Redesigning a minibinder for a Paenibacillus HPt protein

The target is an HPt domain-containing protein from Paenibacillus.

Target sequence: MGKARWFAVMSEERYRRILESTKSLFLEELRVKSADIADTIERWRLGSVADDRLVDHLYRQTHTLKGVALTVGFADVHDIADAVSEFKHRHEESPLPKEELDRLAERAMKLEIYR

Starting binder, 91 residues: PPEESEEERRRRRRFKKILRRLLRPLERRLREFREEAEEEGEDEEERPEFGILRYLFRQLKRLLRAFENGGPGDYERSFRRAVALVRALIQ

The two are predicted to dock like this:
Amino acid sequence: MGKARWFAVMSEERYRRILESTKSLFLEELRVKSADIADTIERWRLGSVADDRLVDHLYRQTHTLKGVALTVGFADVHDIADAVSEFKHRHEESPLPKEELDRLAERAMKLEIYR
Amino acid sequence: PPEESEEERRRRRRFKKILRRLLRPLERRLREFREEAEEEGEDEEERPEFGILRYLFRQLKRLLRAFENGGPGDYERSFRRAVALVRALIQ
Repeated sequence: MGKARWFAVMSEERYRRILESTKSLFLEELRVKSADIADTIERWRLGSVADDRLVDHLYRQTHTLKGVALTVGFADVHDIADAVSEFKHRHEESPLPKEELDRLAERAMKLEIYR
Repeated sequence: PPEESEEERRRRRRFKKILRRLLRPLERRLREFREEAEEEGEDEEERPEFGILRYLFRQLKRLLRAFENGGPGDYERSFRRAVALVRALIQ
């Protein structure tokens, strides 16, 4: 185990700068997606978005954040993306009842603090 | 909405060209990274460097697609950040 050879010759200072730049890009994406997720959940609650579309949309938006979230220090975002992924997989096996869809929406709405 | 000037069109074309020149080496490096992890018996998903590389690759592809489709948004700042980061990684 260990780091890939690409990063093996890089100074710790340069690596930290790369992480900080990556975090900045991540936060910009997070802000945009948290707003979009909140809007989608509101529309779903008003009846404008179907259950399947809600589940698929929340999965797509959070999945793109998951891959780097832990690396840039956002374990809460990673955990939310994991939870959404689990709801998505269960929904594929059997349509989620309303109570579970409400729980999915409540969990994803926690991202709104990043708007 | 303000119309795009000829200078802005030339800048966008230049950024698109730079992105395309950067995507190939980055994609190749990502593939090499996966191959090294497999040879060492490691899960590539557990390496922070892979997460950074995959994220950057995705961001660059999104910017390139936006340029090709004429998509809206303030992508110039994100583009400059992504280019600087990729150049730092592949020096």

Nothing here has been tested at the bench: every structure and every effect on binding is a model's prediction.

Next to the starting design, the Q59→R + R81→K mutant is predicted to bind the target better. On the binder's second helix, Q59 hydrogen-bonds to the target's E29, and arginine turns that into a salt bridge. On the third helix, K81 keeps the old arginine's contacts with the target's S24 and L25 and adds a salt bridge to E28. Pairing positive charges with these neighboring glutamates plausibly helps, though neither change is tried alone. This mutant becomes the incumbent.

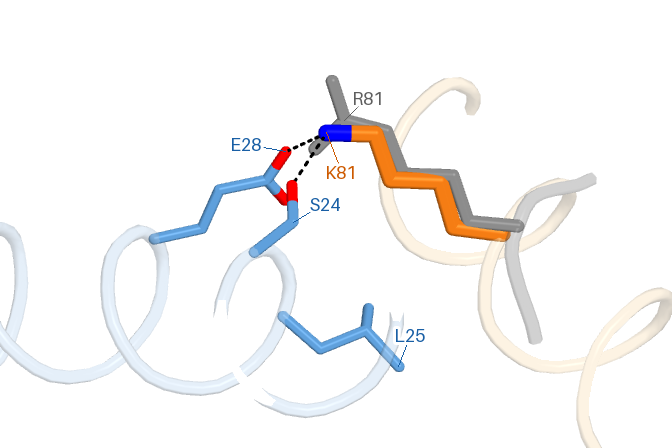
R81→K beside the target's S24, L25 and E28, with the old side chain gray, the new one orange and target residues blue. Only one of the repeated predictions is pictured each time, with dashes for its possible hydrogen bonds; the text follows the consensus of the predictions, so the two can differ.

Binding-wise, the E42→R + E49→N mutant is predicted to be impaired. Position 42, in a binder loop, has no lasting hold on the target before or after. On the second helix, N49 still rests against the target's F7 and adds a hydrogen bond to Y15, but the binder's R59 loses its salt bridge. That loss may outweigh the new bond. The incumbent stays.

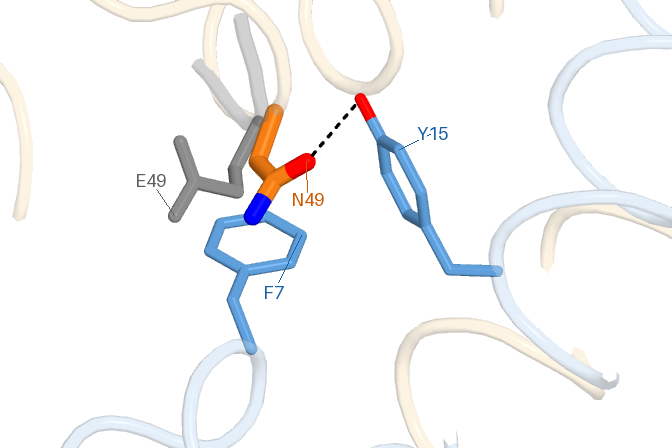
E49→N with the target's F7 and Y15.

Once L85→A + I90→L is made, the binder is expected to grip the target more tightly than the incumbent does. Both changes are on the third helix. L85 lies against the target's I18, S21 and T22, whereas alanine reaches only S21; L90 just grazes R14, where isoleucine had no regular partner. A smaller residue at 85 may let the helices settle closer, and the binder's F33 and R59 do pick up the target's F7 and L25, respectively. Both changes are kept.

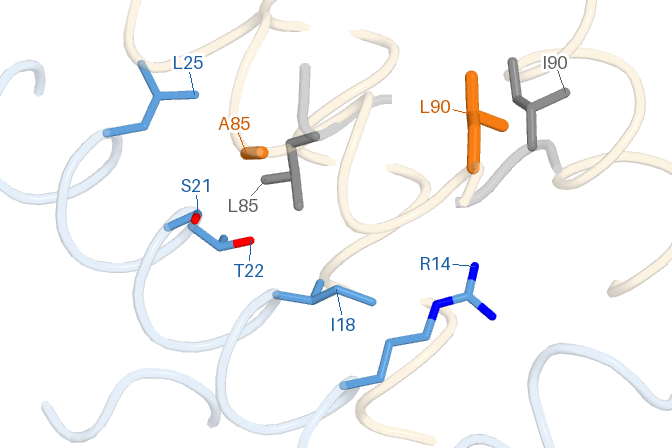
L85→A + I90→L with the target's R14, I18, S21, T22 and L25.

The F33→N + Y55→W mutant, set against the incumbent, is a weaker binder in the model. On the first helix, asparagine gives up F33's contact with the target's F7. On the second, tryptophan covers the same target patch as Y55 (T22, L25, F26, E29 and V68) but trades the hydrogen bond to E29 for one to the T64 backbone. The binder's I52 and R62 also lose contacts, so the larger ring may disturb its neighbors. The pair is dropped.

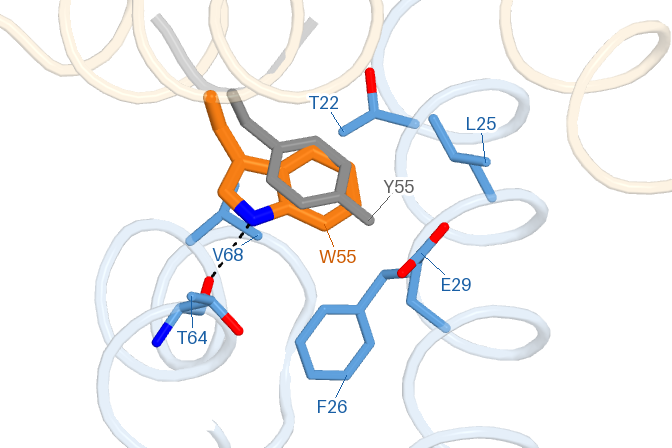
Y55→W among the target's T22, L25, F26, E29, T64 and V68.

Next to the incumbent, the R29→V + Y55→I mutant is predicted to bind far worse. The model cannot place this binder with confidence, so there are no new contacts to read. The changes remove the first-helix arginine that leans on the target's W6, along with Y55's ring and hydroxyl. Isoleucine is probably too short to fill the tyrosine's place, but either change could contribute. Neither is kept.

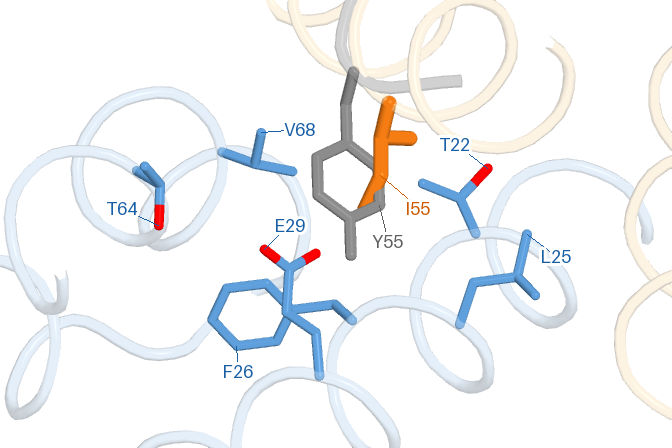
Position 55 for Y55→I, with the target's T22, L25, F26, E29, T64 and V68.

Binding-wise, I52→N + R62→Q is computed to be severely impaired, again with no trustworthy bound structure. In the incumbent, these second-helix residues do different jobs: I52 nestles against the target's Y15, T22 and T71, while R62 forms a salt bridge with its E29. The mutant puts a polar amide where a hydrophobic side chain sat and removes a charge pair, and either could be costly. The incumbent stands.

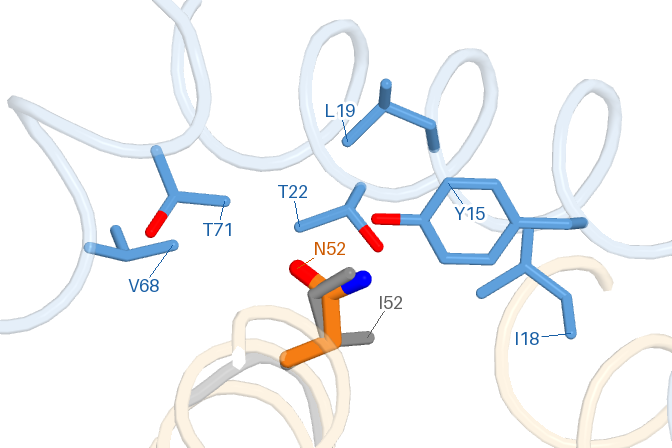
Position 52 for I52→N, with the target's Y15, I18, L19, T22, V68 and T71.

With E49→L, the binder should hold the target more tightly than the incumbent does, according to the model. Glutamate lay against the target's F7; leucine instead meets W6 and M10, and the binder's nearby I52 gains I18. This is a lone change, so the credit is clear. The likely reason is that these aromatic and greasy surroundings suit a hydrocarbon better than a carboxylate, which would also fit the polar asparagine bringing no gain earlier. L49 joins the incumbent.

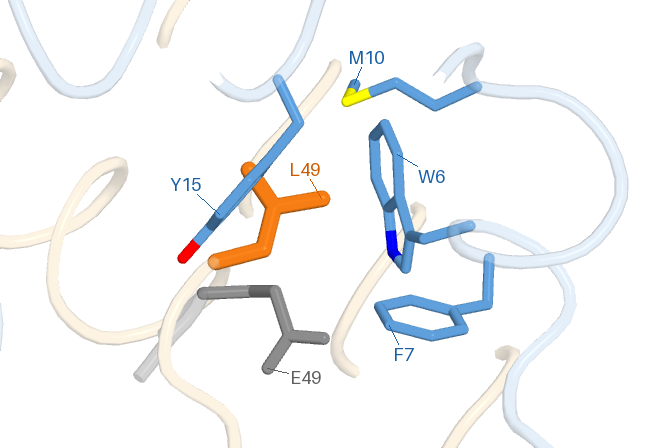
E49→L with the target's W6, F7, M10 and Y15.

The F33→L + Y55→T mutant, set against the incumbent, is predicted to be a much weaker binder, and no reliable complex emerges. F33 has no persistent target contact in this incumbent, whereas Y55 spans the target's T22, L25, F26 and V68 and hydrogen-bonds to E29. Suspicion therefore falls mainly on threonine, which has a hydroxyl but little of tyrosine's reach or surface. Both changes are discarded.

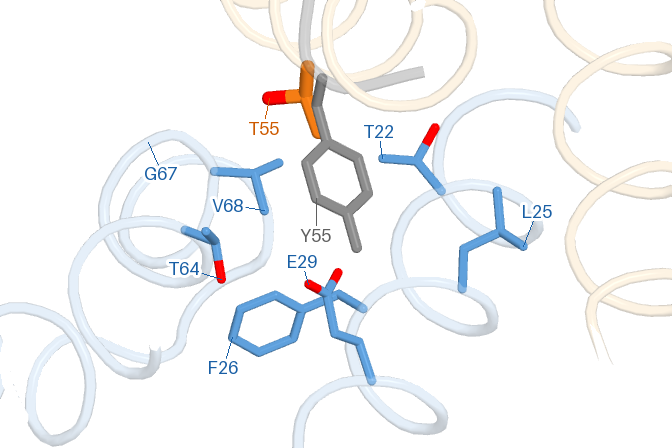
Position 55 for Y55→T, with the target's T22, L25, F26, E29, T64, G67 and V68.

Next to the incumbent, I52→M + L56→I is predicted to bind about equally well. Methionine preserves the contacts of I52 with the target's Y15, I18, T22 and T71 and extends to L19. One helical turn along, binder position 56 only brushes the target's T22 and L25 with either side chain. Position 52 seems to accept another hydrophobic shape, but with no clear gain the incumbent remains.

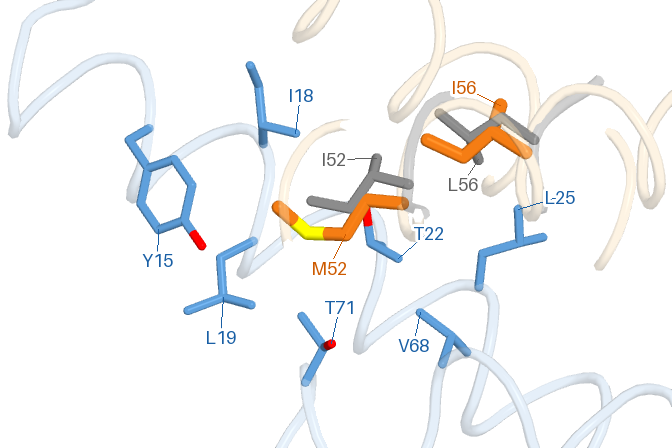
I52→M + L56→I with the target's Y15, I18, L19, T22, L25, V68 and T71.

In predicted binding, the L53→F + R77→E mutant is impaired. On the second helix, phenylalanine adds the target's F7 to the W6 contact that leucine already had. On the third, R77 formed a salt bridge with the target's E28, and glutamate lets go of the target altogether. Repulsion between the acids could be responsible, as could crowding by the new ring, since the binder's I52 slips off Y15. The pair is set aside.

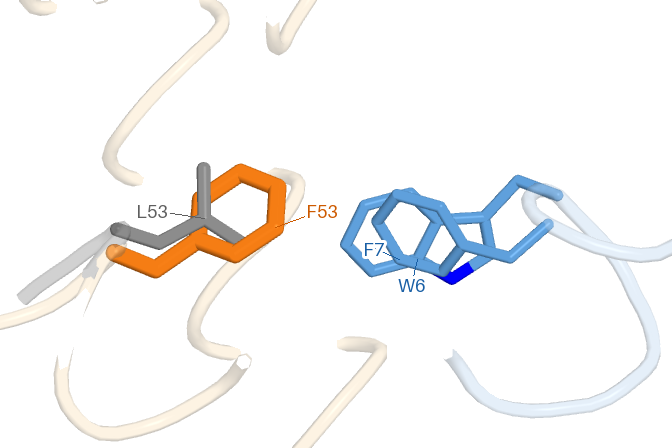
L53→F with the target's W6 and F7.

Once I52→N + L89→Y is made, the modelled grip is far looser than the incumbent's. Near the binder's C-terminus, tyrosine retains L89's contact with the target's I18 and its backbone hydrogen bond to R14, and also reaches W6. Asparagine at 52, however, holds only T22, losing Y15, I18 and T71. Both mutants carrying N52 fare very poorly, which suggests that this position needs a hydrophobic side chain. Neither change carries forward.

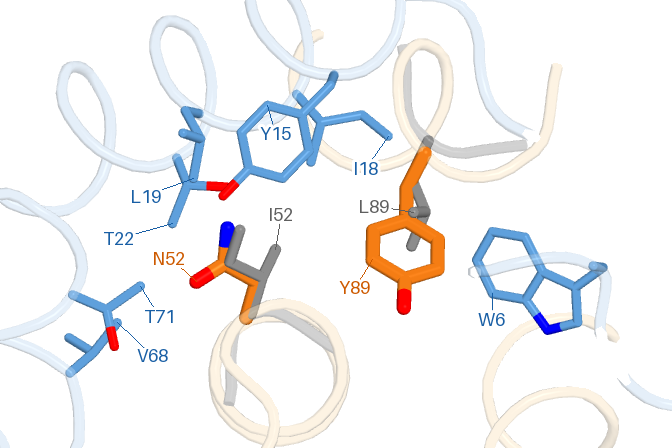
I52→N + L89→Y with the target's W6, Y15, I18, L19, T22, V68 and T71.

The E36→D + E42→W mutant, set against the incumbent, is a roughly equivalent binder by prediction. On the first helix, E36 forms a salt bridge with the target's R5; the shorter aspartate instead touches G2 and K3 and hydrogen-bonds to the K3 backbone. Tryptophan at loop position 42 finds no stable partner. The target's N-terminal stretch appears to offer alternative contacts of similar worth, and the incumbent is retained.

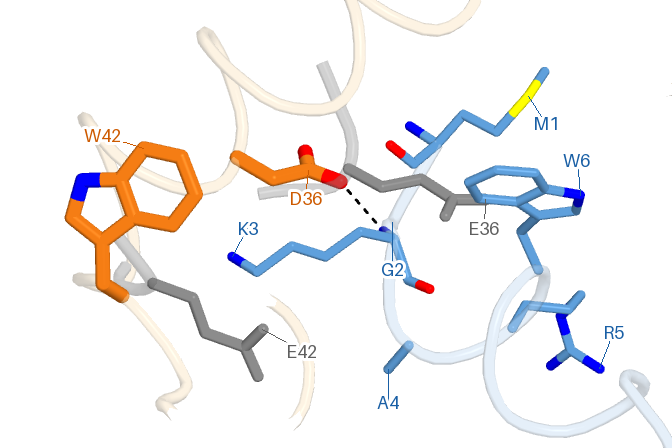
E36→D + E42→W with the target's M1, G2, K3, A4, R5 and W6.

Next to the incumbent, R59→W + A85→I is expected to bind far worse. Tryptophan stays on the target's L25 but forfeits the salt bridge to its E29. Isoleucine at 85 touches L25 as well as S21, yet its branched bulk may prop the third helix away, and the binder's R77 does lose its packing against E28. Lost charge and added bulk cannot be separated here. Both changes are rejected.

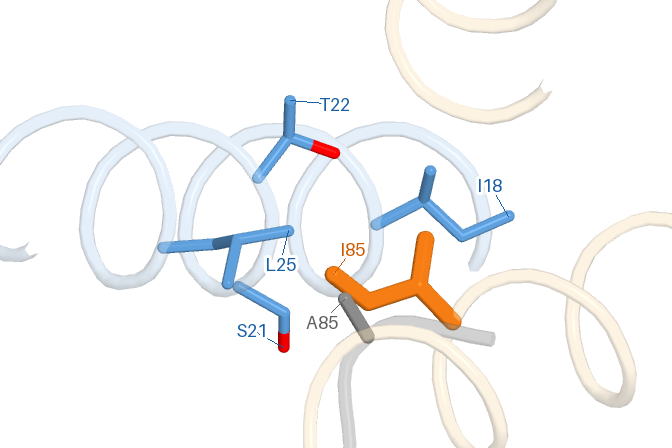
A85→I with the target's I18, S21, T22 and L25.

Binding-wise, R29→E + L89→F is predicted to be improved. The binder's R29 sat near a like charge, the target's R14. Glutamate removes that pairing, forms a salt bridge with the target's R5 and hydrogen-bonds to W6; the binder's E32 now pairs with R5 too, while E36 gives up its own bridge. F89 keeps leucine's contacts with the target's I18 and R14 and adds W6. Better charge matching and aromatic packing may both contribute. This is the new incumbent.

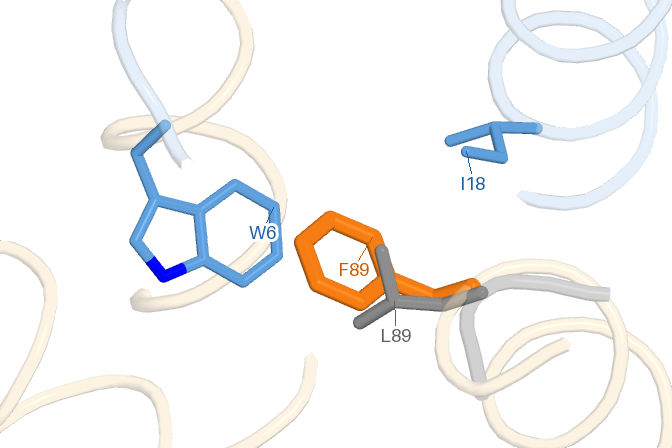
L89→F with the target's W6 and I18.

With R21→K + A82→V, the binder is predicted to grip more loosely than the incumbent does. Position 21, on the first helix, stays clear of the target, and third-helix position 82 touches the target's L25 either way. These contacts do not explain the decline. Valine may nudge the binder slightly out of place, since its E32, R62 and R77 each lose a contact, although others form. The incumbent holds.

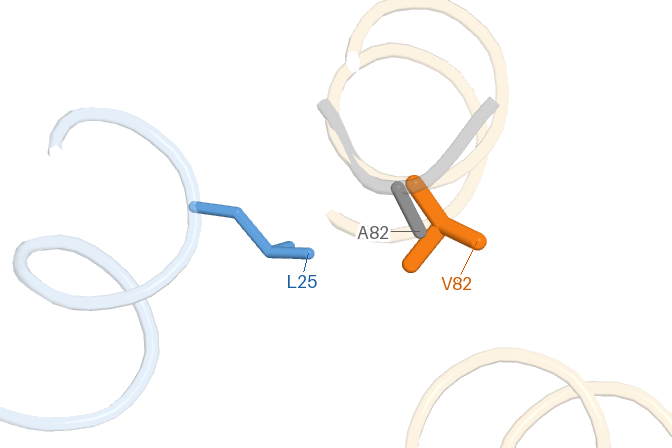
A82→V with the target's L25.

The F33→Y + A85→L mutant, set against the incumbent, is computed to be a far weaker binder. Tyrosine keeps the target's F7 but loses W6, and the binder's E32 and E36 lose contacts with R5. Leucine at 85 regains the target's I18 and T22, to no evident benefit. Alanine comes out ahead in every comparison at 85, suggesting that room is tight, though a second change is always involved. Neither change is adopted.

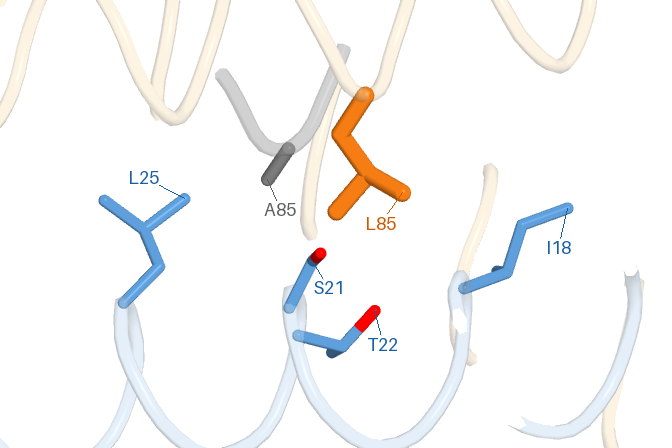
A85→L with the target's I18, S21 and T22.

Next to the incumbent, A88→T binds about as well in the prediction. This third-helix alanine only skims the target's R17, I18 and S21, and threonine makes fuller contact with R17 and I18. The site apparently has space for a slightly larger residue but little to gain from it. A88 stays.

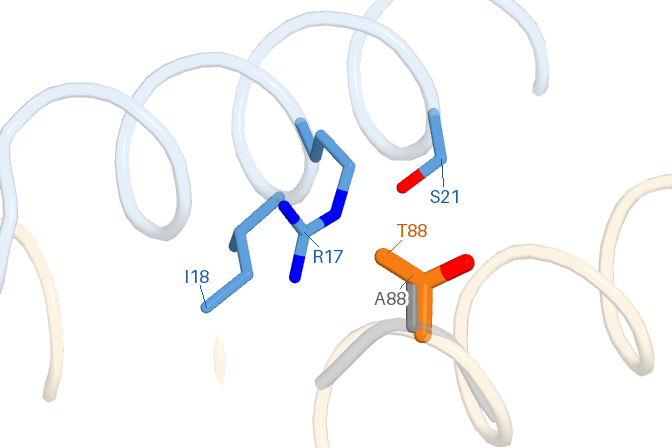
A88→T with the target's R17, I18 and S21.

Predicted binding is essentially unchanged by R77→L. Leucine still lies against the target's E28, giving up both the salt bridge and the like-charge approach to the target's R31. Those effects may cancel. Since the bridge is dispensable, its loss alone is unlikely to explain the earlier L53→F + R77→E result. The incumbent keeps its arginine.

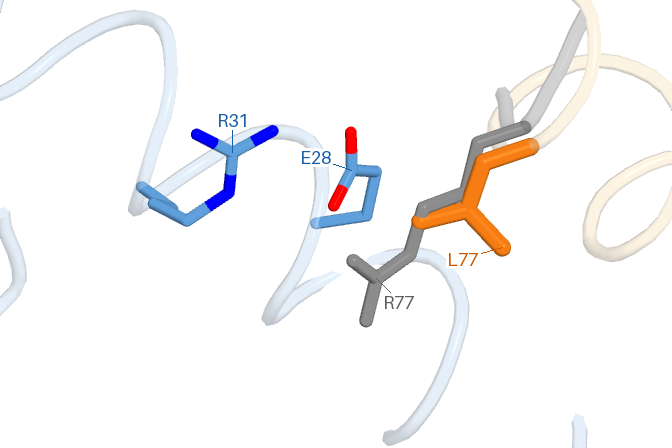
R77→L with the target's E28 and R31.

Once F33→H + G51→R is made, the binder is expected to grip about as tightly as the incumbent does. Histidine keeps the target's W6 but not F7, and the binder's E32 loses its salt bridge to R5. On the second helix, G51 hardly reached the target's V68, while arginine hydrogen-bonds to the G67 backbone. Gains and losses may balance, and the incumbent is left as it is.

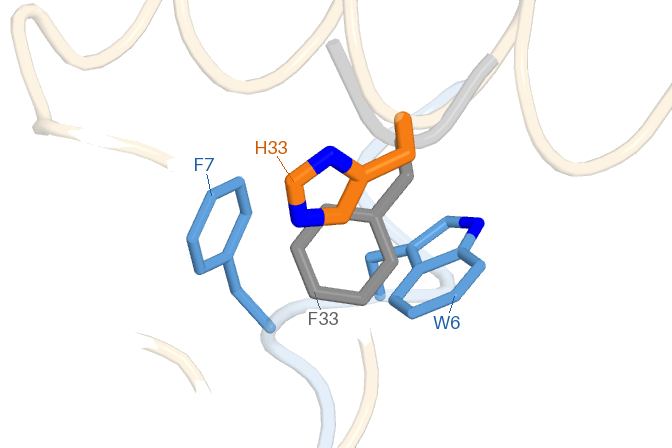
F33→H with the target's W6 and F7.

The best design overall carries R29→E + E49→L + Q59→R + R81→K + L85→A + L89→F + I90→L. It is predicted to bind far better than the starting design, with a confidently modelled interface.

Final binder: PPEESEEERRRRRRFKKILRRLLRPLERELREFREEAEEEGEDEEERPLFGILRYLFRRLKRLLRAFENGGPGDYERSFRKAVAAVRAFLQ

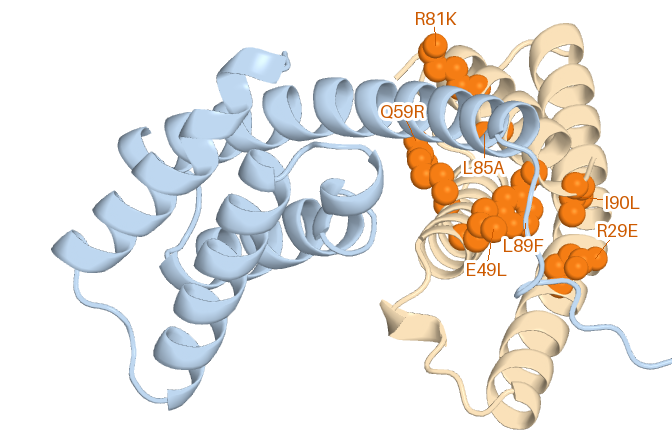
The final complex, with the target pale blue, the binder pale orange and side chains that differ from the start as orange spheres.

For this target, the predictions favor a hydrophobic core on the binder's second helix. Tyrosine at 55 covers the target's T22, L25, F26 and V68 and hydrogen-bonds to its E29. Isoleucine or methionine suits 52, against I18, T22 and T71, and leucine suits 49, beside M10 and Y15. On the third helix, the model prefers alanine at 82 and 85, and the best design sets phenylalanine at 89 against the target's W6 and I18.

Around that core, the predictions favor matched charges: the binder's R59 and R62 toward the target's E29, K81 toward S24 and E28, and acidic residues at binder positions 29 and 32 toward the target's R5. Positions 77 and 88 allow some freedom, as does 36.

They argue against asparagine at 52, replacing Y55, adding bulk at 82 or 85, and giving up the charge at 59, although each of those lessons rests on paired changes. Extra contacts alone are a poor guide, since several larger side chains touch more of the target with no gain in predicted binding.